Side-chain edits in an antibody Fv modelled against a DUF2007 protein

The starting design is an antibody Fv modelled on a DUF2007 domain-containing protein from Negativibacillus massiliensis. Residues are numbered sequentially along each chain, not by an antibody scheme. Every structure and outcome here is a computed prediction, and none is a laboratory measurement.

Target sequence: MDLVLLCTVPDNFQAEIIVAAMKENNIPVHKRDLGNAGMLNLLRGNSSEGEEIYVPRQDFCKAQEIFQGMGF

Starting heavy and light chains: VH: EVQLVESGGDLVKPGGSLKLSCAASGFTFEDSIMSWVRQTPDKRLEWVATIGLEEDKSYYPDTVKGRFTISRDNAKNTLYLQMSSLKSEDTAMYYCTRFGLLGPGGRIAIDYWGQGTSVTVSS VL: NIMMTQSPSSLAVSAGEKVTMNCKSSQSLSGNLFLRRNLAWYQQKPGQSPKLLIYWTSNRASGVPDRFTGSGSGTDFTLTISSVQTEDLAVYYCHQLLSFESNTFGGGTKLEIK

Predicted complex (target, then binder):
Amino acid sequence: MDLVLLCTVPDNFQAEIIVAAMKENNIPVHKRDLGNAGMLNLLRGNSSEGEEIYVPRQDFCKAQEIFQGMGF
Amino acid sequence: EVQLVESGGDLVKPGGSLKLSCAASGFTFEDSIMSWVRQTPDKRLEWVATIGLEEDKSYYPDTVKGRFTISRDNAKNTLYLQMSSLKSEDTAMYYCTRFGLLGPGGRIAIDYWGQGTSVTVSS
Amino acid sequence: NIMMTQSPSSLAVSAGEKVTMNCKSSQSLSGNLFLRRNLAWYQQKPGQSPKLLIYWTSNRASGVPDRFTGSGSGTDFTLTISSVQTEDLAVYYCHQLLSFESNTFGGGTKLEIK
């Protein structure tokens, strides 16, 4: 499965809402915690628990429309 | 039809333990953020726990943190609340609740409540 | 933690009258751009569980009659019933949700019908 990055969010609360929205629209989602690997994002003022949200490439355009509709 | 049915409420002594269950039907349980809200005898509503879509993500107010544990079994469509070190202040009707996404833009709110299960903590 | 204060604590009106009830937060709810205005109203009729009435300050939940109107911003929010019906006898609660760790209910407003 070819996964592409949809978005990066600063905390787990926002990530939970985005994941719920994608699942409601039948879009598979994969969340990756940024932990130590996200140290650069922390330096730019992101939360200490930044999250990356990935979706299948075939779903990217639909997912992007849903995400942009959420007002991020 | 969305249904949330709580069980396990009982009369317990201070310091005791109790496990509440909530049977869910009529929606895709594993895709829903779930919560417990209690209503005390004076009719005030108080949030007590939320569990996200990943099993290790749970949230508690300071009033119950360390004493209550929310969990879910997606295979059984069941939400749980394990309560320990119970105090008289925990006396309440406990409601199983579901967070819904209402309209575009991630407008999240509790959209369904169960009928509640009664917990009384008394000597 | 954000305190939610509702007023009045109770009131009684005749059917057909207009009712306004208030909900005030101890902090502005407009500071979180993602969840700004995330203020909900719940209706709890006697012997029943609460039911979602209004979400996101002013959006009616499915099946809620047009006589129910929510409004407000910042710290001050209102629920208005333009022409009260006998079936509107209930306690009304506001609820703020800035995060899963920071959400609180108001103390409720009890509406009685004369």
């Amino acid at each position: 499965m070819d996964l592409v990055l949809l978005c990066t969010v600063p905390d787990n609360f926002q990530a939970e809402i985005i994941v719920a929205a994608m699942k409601e629209n039948n879009i598979p989602v994969h969340k990756r915690d940024l932990g130590n690997a996200g140290m650069l994002n922390l330096l730019r003022g992101n939360s200490s628990e930044g999250e990356e949200i990935y979706v299948p490439r075939q779903d990217f355009c639909k997912a992007q429309e849903i995400f942009q509709g959420m007002g991020f | 039809e969305v249904q949330l049915v709580e069980s396990g409420g009982d009369l317990v002594k201070p310091g005791g333990s109790l496990k509440l269950s909530c049977a869910a039907s009529g929606f895709t349980f594993e895709d829903s953020i779930m919560s417990w809200v209690r209503q005390t005898p004076d009719k005030r509503l108080e949030w007590v726990a939320t569990i996200g879509l990943e099993e290790d993500k749970s949230y508690y107010p300071d009033t119950v943190k360390g004493r209550f544990t929310i969990s879910r079994d997606n295979a059984k469509n069941t939400l749980y609340l394990q309560m320990s070190s119970l105090k008289s202040e925990d006396t309440a009707m406990y409601y199983c609740t579901r967070f819904g996404l209402l309209g575009p833009g991630g407008r999240i709110a509790i959209d369904y409540w169960g009928q509640g299960t009664s917990v009384t903590v008394s000597s | 933690n954000i305190m939610m204060t509702q007023s009045p604590s109770s009131l009684a009106v005749s059917a057909g009258e207009k009712v306004t009830m208030n909900c005030k937060s101890s902090q502005s709810l407009s500071g979180n751009l993602f969840l700004r205005r995330n203020l909900a109203w719940y209706q709890q009729k006697p012997g029943q569980s609460p039911k979602l009435l209004i979400y996101w300050t002013s959006n009616r939940a499915s099946g809620v009659p047009d006589r129910f109107t929510g409004s407000g911003s910042g710290t001050d929010f209102t629920l208005t019933i333009s022409s009260v019906q006998t079936e509107d006898l209930a306690v009304y609660y506001c609820h703020q949700l800035l995060s899963f760790e920071s959400n609180t209910f108001g103390g409720g407003t009890k509406l009685e019908i004369k």

The Fv sits mainly on the target's helical stretch from N12 to E24. Its heavy chain covers N12, E16, I17, A20, A21, K23 and E24, and forms a salt bridge to K31 on a strand. Its light chain gathers around F13 and reaches Q14, I17, M70 and F72. Binder residues below are marked heavy or light, and unmarked residues are the target's. Each candidate is built from and compared with the incumbent, the best design up to that point.

The first candidate combines heavy D31S, heavy L101I and light F100L. Heavy D31 lies against K23, heavy L101 against A20, A21 and E24, and light F100 against F13. Predicted binding after these edits is weaker, and the starting design stays. The candidate cannot be placed on the target with confidence. Branching closer to the backbone at heavy 101 or losing the ring at light 100 could disturb the packing, but the edits are not separated.

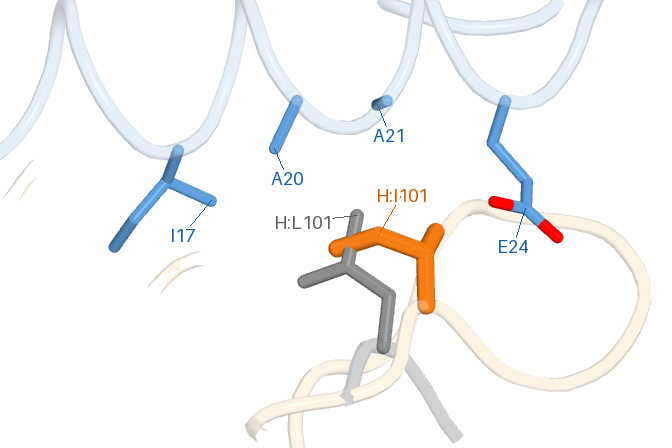
Heavy L101I beside I17, A20, A21 and E24, with the old side chain gray, the new one orange and target residues blue. In every panel, a dashed line is a polar contact in that particular model; only those that persist from model to model count as bonds in the text.

Heavy G52A and light S99D come next. Heavy G52, in CDR-H2, only grazes E16, while light S99, in CDR-L3, rests on F13. The computed binding verdict is steady, and neither edit is kept. The new alanine packs against E16 and the aspartate still meets F13. Both sites seem to accept these small changes, though neither supplies a polar partner for the target.

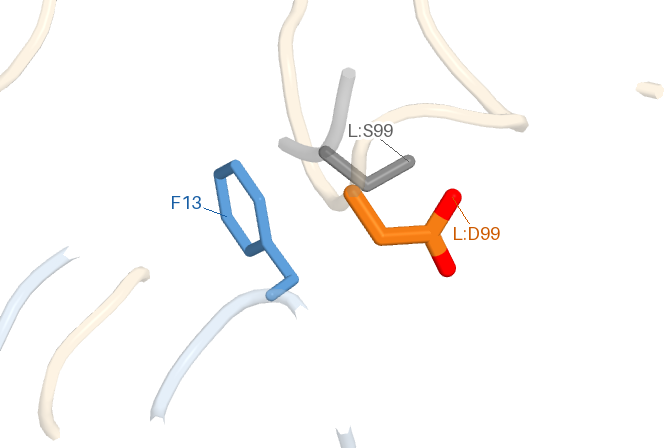
Light S99D beside F13.

The next change is heavy I108L with light F34W. Heavy I108 in CDR-H3 contacts I17, and light F34 in CDR-L1 lies among Q14, I17, M70 and F72. The modelled hold on the target is looser, so the incumbent remains. No reliable pose emerges. Tryptophan may be too large for this hydrophobic patch, or leucine may meet I17 less well.

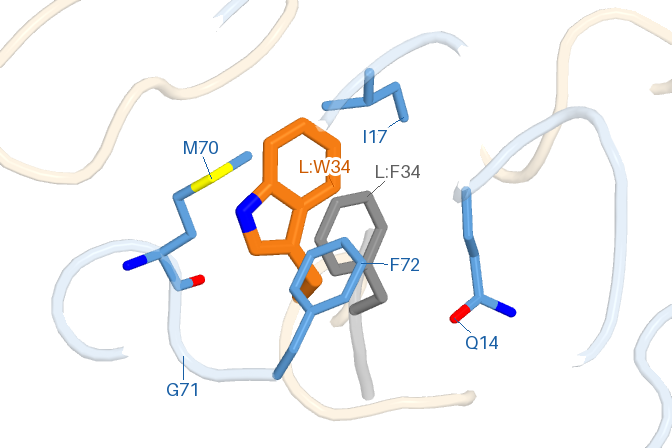
Light F34W among Q14, I17, M70, G71 and F72.

Heavy G52N and heavy G105N replace glycines that sit at the edge of contact, the former with E16 and the latter with G69 and M70. Binding after these edits is predicted to be much stronger, and this candidate becomes the incumbent. Heavy N52 packs on E16 and hydrogen bonds to it, while heavy N105 hydrogen bonds to the backbone of G69. Nearby, heavy L53 loses its backbone hydrogen bond to E16 but gains contact with K23, heavy K57 forms a salt bridge with D33, and heavy D56 comes close to the like charge of E16. The amides plausibly help by reaching polar groups that glycine cannot, though their separate contributions are unknown.

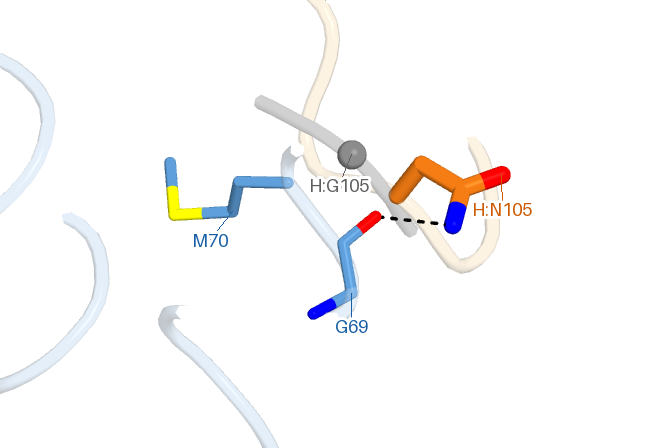
Heavy G105N beside G69 and M70.

The following candidate pairs heavy E30S with heavy I108F. Heavy E30 has no consistent target contact, and heavy I108 rests on I17. The predicted verdict is much worsened binding, and the pair is dropped. With the pose uncertain, the contacts cannot say whether the larger ring or the loss of a charge in CDR-H1 is responsible.

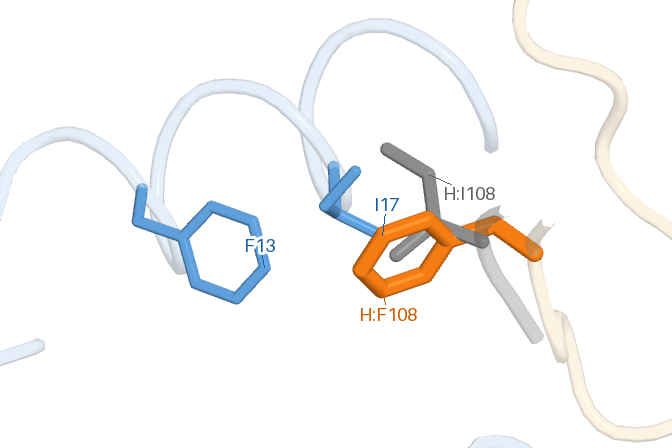
Heavy I108F beside F13 and I17.

Heavy K57H accompanies light F100V. In the incumbent, heavy K57 packs on and hydrogen bonds to N12 and forms salt bridges with D33 and E51, despite the nearby positive K31. Light F100 covers F13 and E16. The computed hold is far looser, and the incumbent stands. No dependable placement is found. A shorter, mostly neutral histidine would be a poor partner for the acidic residues, and valine offers much less surface than phenylalanine.

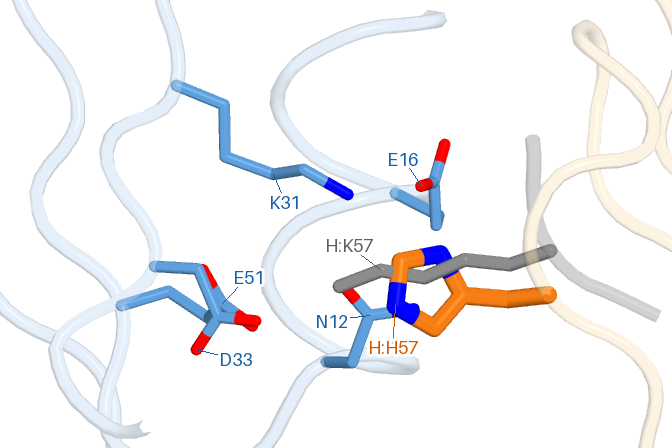
Heavy K57H near N12, E16, K31, D33 and E51.

Heavy N105I and heavy I108H both alter CDR-H3, where the asparagine bonds to the G69 backbone and the isoleucine touches I17. Binding after these edits is expected to be much weaker, and neither is retained. The model settles on no clear pose. Isoleucine cannot make the side-chain hydrogen bond, and histidine brings polarity to a hydrophobic contact, so either could be costly.

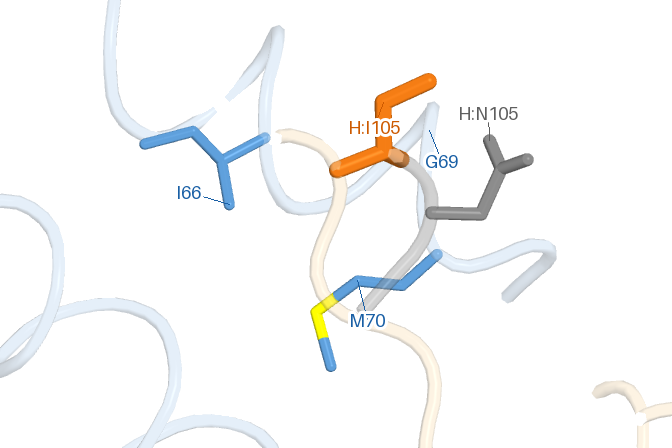
Heavy N105I near I66, G69 and M70.

Another candidate carries heavy Y59R and light F100L. Heavy Y59 packs against N12, and light F100 against F13 and E16. The modelled verdict is sharply worsened binding, leaving the incumbent in place. Its position on the target is unresolved. Both edits remove aromatic rings from the start of the target helix, which may leave that end poorly supported.

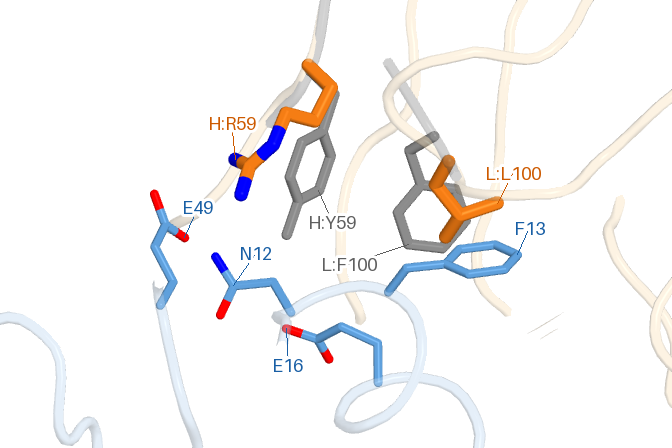
Heavy Y59R and light F100L, laid onto the earlier design's pose, with N12, F13, E16 and E49.

The next change, heavy Y59A with light L35T, replaces the tyrosine on N12 and a CDR-L1 leucine on F13. The predicted hold is much looser, and the candidate is set aside. It has no trustworthy pose. Both replacements are smaller, so lost packing around N12 and F13 is a reasonable explanation.

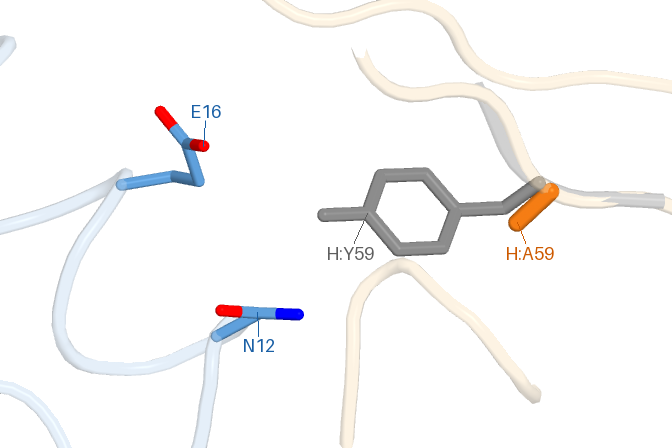
Heavy Y59A, laid onto the earlier design's pose, with N12 and E16.

Heavy I33V, heavy I108V and light F34G are tried together. Heavy I33 contacts E16 and heavy I108 contacts I17. Light F34 packs on I17, M70 and F72 and shares a backbone hydrogen bond with G71. Computed binding after these edits is far weaker, so none carries forward. The interface cannot be modelled confidently. Each edit removes hydrophobic bulk, and glycine would leave a particularly large gap.

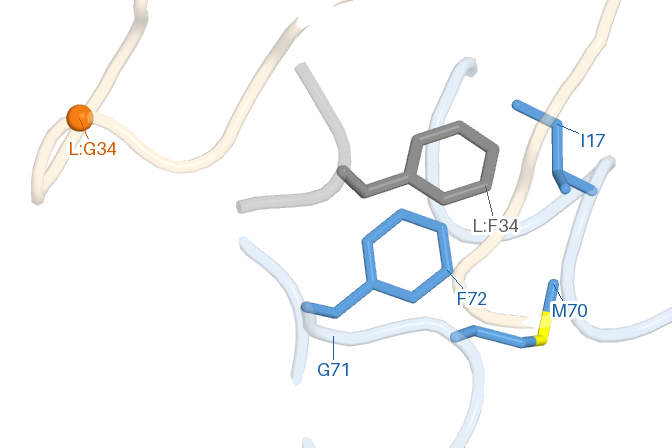
Light F34G, laid onto the earlier design's pose, with I17, M70, G71 and F72.

Light L35P and light L97I replace leucines that reach F13 from CDR-L1 and CDR-L3 respectively. The predicted verdict is greatly worsened binding, and the incumbent is unchanged. The pose is again uncertain. Proline constrains the backbone and isoleucine shifts the side-chain branch, and either might deform the seat for the F13 ring.

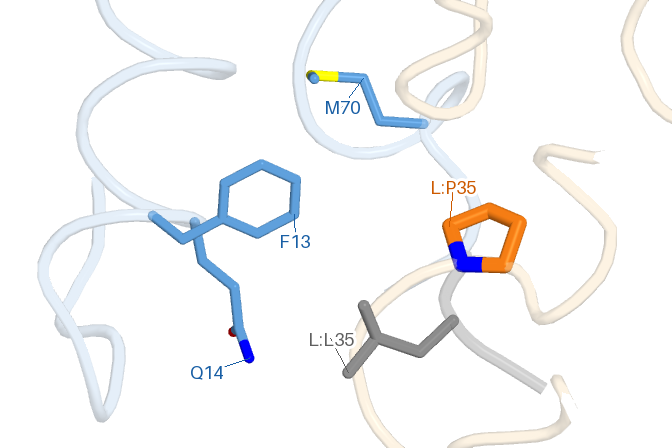
Light L35P near F13, Q14 and M70.

Heavy E54K is paired with light F100R. Heavy E54 now forms a salt bridge with K23, and light F100 lies on F13 and E16. The modelled hold is far looser, and both edits are discarded. No credible pose results. Lysine would face a like charge at K23, while arginine, although it could pair with E16, would put a charge where a ring covers F13.

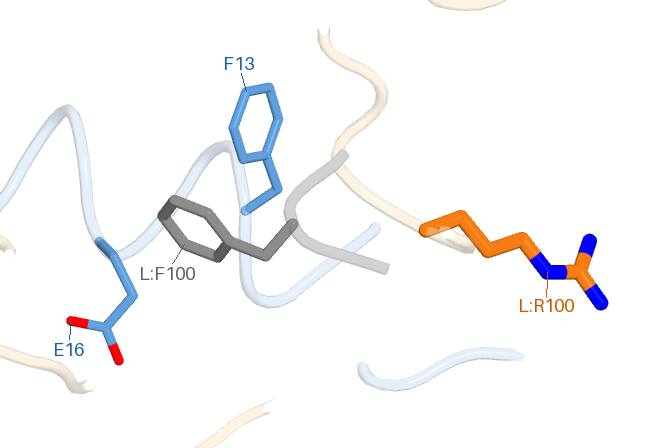
Light F100R, laid onto the earlier design's pose, with F13 and E16.

Heavy N52R and light L35R replace the asparagine bonded to E16 and the leucine against F13. Predicted binding after these edits is much weaker, and the incumbent stays. The candidate lacks a well-defined placement. Arginine complements E16 in charge but may be too long for a site that has accommodated glycine, alanine and asparagine. Burying the other arginine beside F13 could equally be the problem.

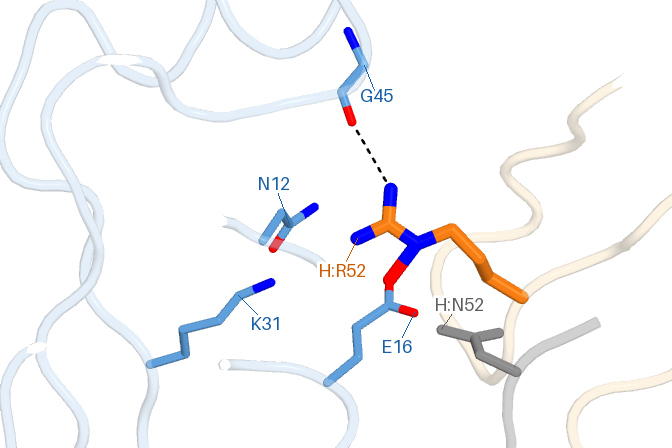
Heavy N52R near N12, E16, K31 and G45.

The next candidate brings together heavy D31N, heavy I108F and light F34Y. Heavy D31 now only brushes A20 and K23, heavy I108 touches I17, and light F34 packs on I17, M70 and F72 while bonding to G71 through its backbone. The computed verdict is improved binding, and all three edits enter the new incumbent. Heavy F108 spans F13 and I17, and heavy N31 stays marginal. Light Y34 keeps the packing but not the backbone bond, and light L33 slips out of close contact with G71. Wider hydrophobic coverage may explain the gain, but heavy I108F also appears in the much weaker candidate with heavy E30S, so its effect cannot be read apart from its companions.

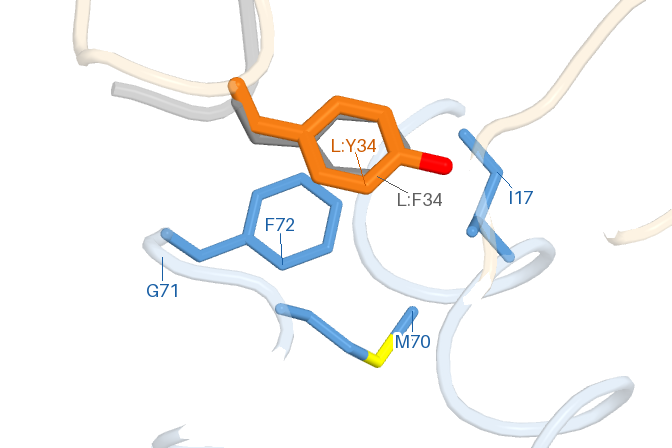
Light F34Y among I17, M70, G71 and F72.

The following change is heavy L101F with light L33I. Heavy L101 sits over A20 and A21, and light L33 only skims G71. The predicted hold is much looser, and the pair is not kept. Heavy F101 adds I17 to its contacts and light I33 packs on G71, so the contacts alone do not explain the loss. The ring may crowd the helix face.

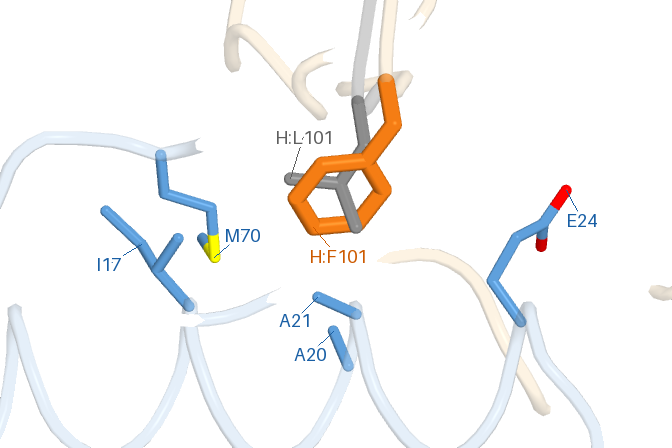
Heavy L101F near I17, A20, A21, E24 and M70.

Heavy K57R is then combined with heavy L101F. The lysine bonds to N12 and pairs with D33 and E51, and the leucine covers A20 and A21. Modelled binding after these edits is weaker, so the incumbent remains. Heavy R57 keeps the salt bridges, the packing on N12 and the proximity to K31, but loses the hydrogen bond to N12. Heavy F101 again reaches I17, and heavy I33 gains A20. Both candidates with heavy F101 fall behind, which suggests, without proving, that leucine suits this spot better.

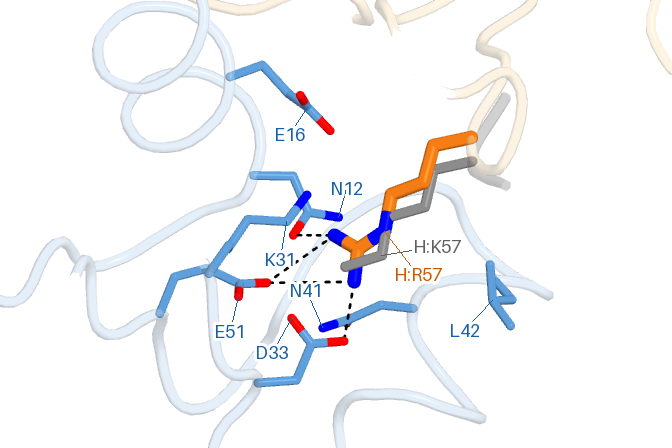
Heavy K57R near N12, E16, K31, D33 and E51.

Heavy G106M joins light L33I in another candidate. Heavy G106 makes only glancing contact with M70, as light L33 does with G71. The predicted verdict is improved binding, and this becomes the incumbent. Heavy M106 packs on A21 and M70, and light I33 closes onto G71. The flexible, hydrophobic methionine probably fills space that glycine leaves open between the two target helices, although it is not tested alone. Light I33 is evidently tolerated here, adding to the suspicion of heavy F101 in their earlier pairing.

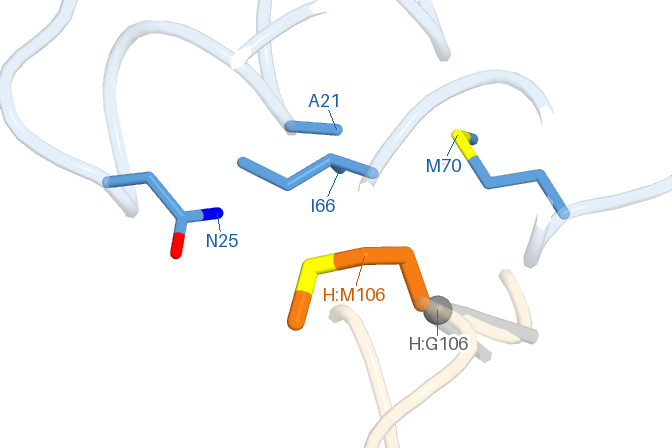
Heavy G106M near A21, N25, I66 and M70.

Heavy E54S and light L98I replace the glutamate paired with K23 and a leucine at the fringe of F13. The computed hold is neither clearly tighter nor looser, and the incumbent is retained. Heavy S54 makes no lasting contact, light I98 remains peripheral, and light S99 loses its packing on F13. The K23 salt bridge therefore appears dispensable in this setting, perhaps because solvent competes for it.

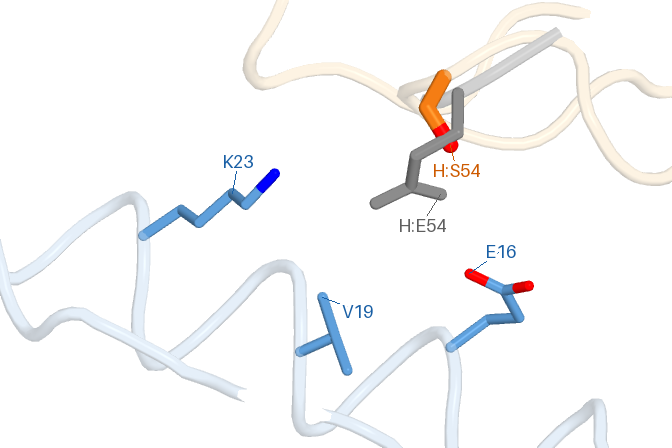
Heavy E54S near E16, V19 and K23.

The best design overall is the incumbent formed by heavy G106M and light L33I. It carries heavy D31N, G52N, G105N, G106M and I108F, with light L33I and F34Y. It is predicted to bind far better than the start, and its interface is modelled with confidence.

Final heavy and light chains: VH: EVQLVESGGDLVKPGGSLKLSCAASGFTFENSIMSWVRQTPDKRLEWVATINLEEDKSYYPDTVKGRFTISRDNAKNTLYLQMSSLKSEDTAMYYCTRFGLLGPNMRFAIDYWGQGTSVTVSS VL: NIMMTQSPSSLAVSAGEKVTMNCKSSQSLSGNIYLRRNLAWYQQKPGQSPKLLIYWTSNRASGVPDRFTGSGSGTDFTLTISSVQTEDLAVYYCHQLLSFESNTFGGGTKLEIK

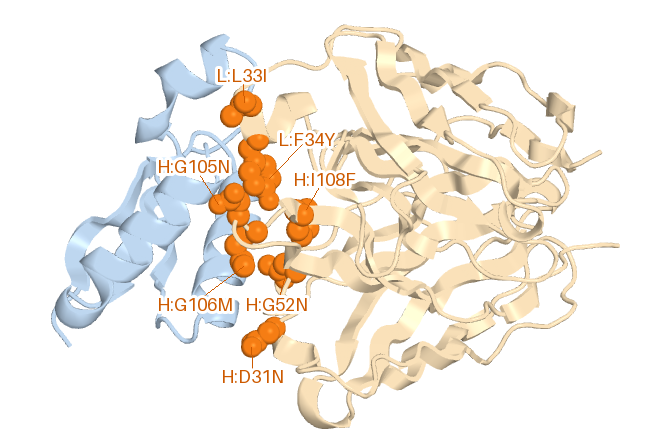
The whole final complex, with the target pale blue, the binder pale orange and side chains that differ from the start as orange spheres.

For this target, the predictions favor broad hydrophobic cover of F13, I17, A20, A21, M70 and F72. Light L35, L97 and F100 and heavy F108 surround F13. Heavy F108 and light Y34 bring rings to I17, and the tyrosine extends to M70 and F72. Aliphatic heavy L53 and L101 suit the flat, alanine-rich helix face, while the flexible heavy M106 links A21 to M70 and light I33 lies on G71.

Around that surface, the predictions favor a compact amide at heavy 52 to hydrogen bond with E16, flanked by heavy I33, and a tyrosine at heavy 59 to engage N12. Heavy N105 sits against G69, heavy R107 bonds to the M70 backbone, and light N32 bonds to Q14. Lysine remains the preferred residue at heavy 57, although its earlier salt bridges are not evident in the final model. The charge at heavy 54 appears optional.

The predictions disfavor shrinking the hydrophobic side chains around F13 and I17, placing arginine against F13, and introducing phenylalanine at heavy 101 or tryptophan at light 34. Because every candidate combines edits, these preferences are inferences from combinations and may shift with the surrounding sequence.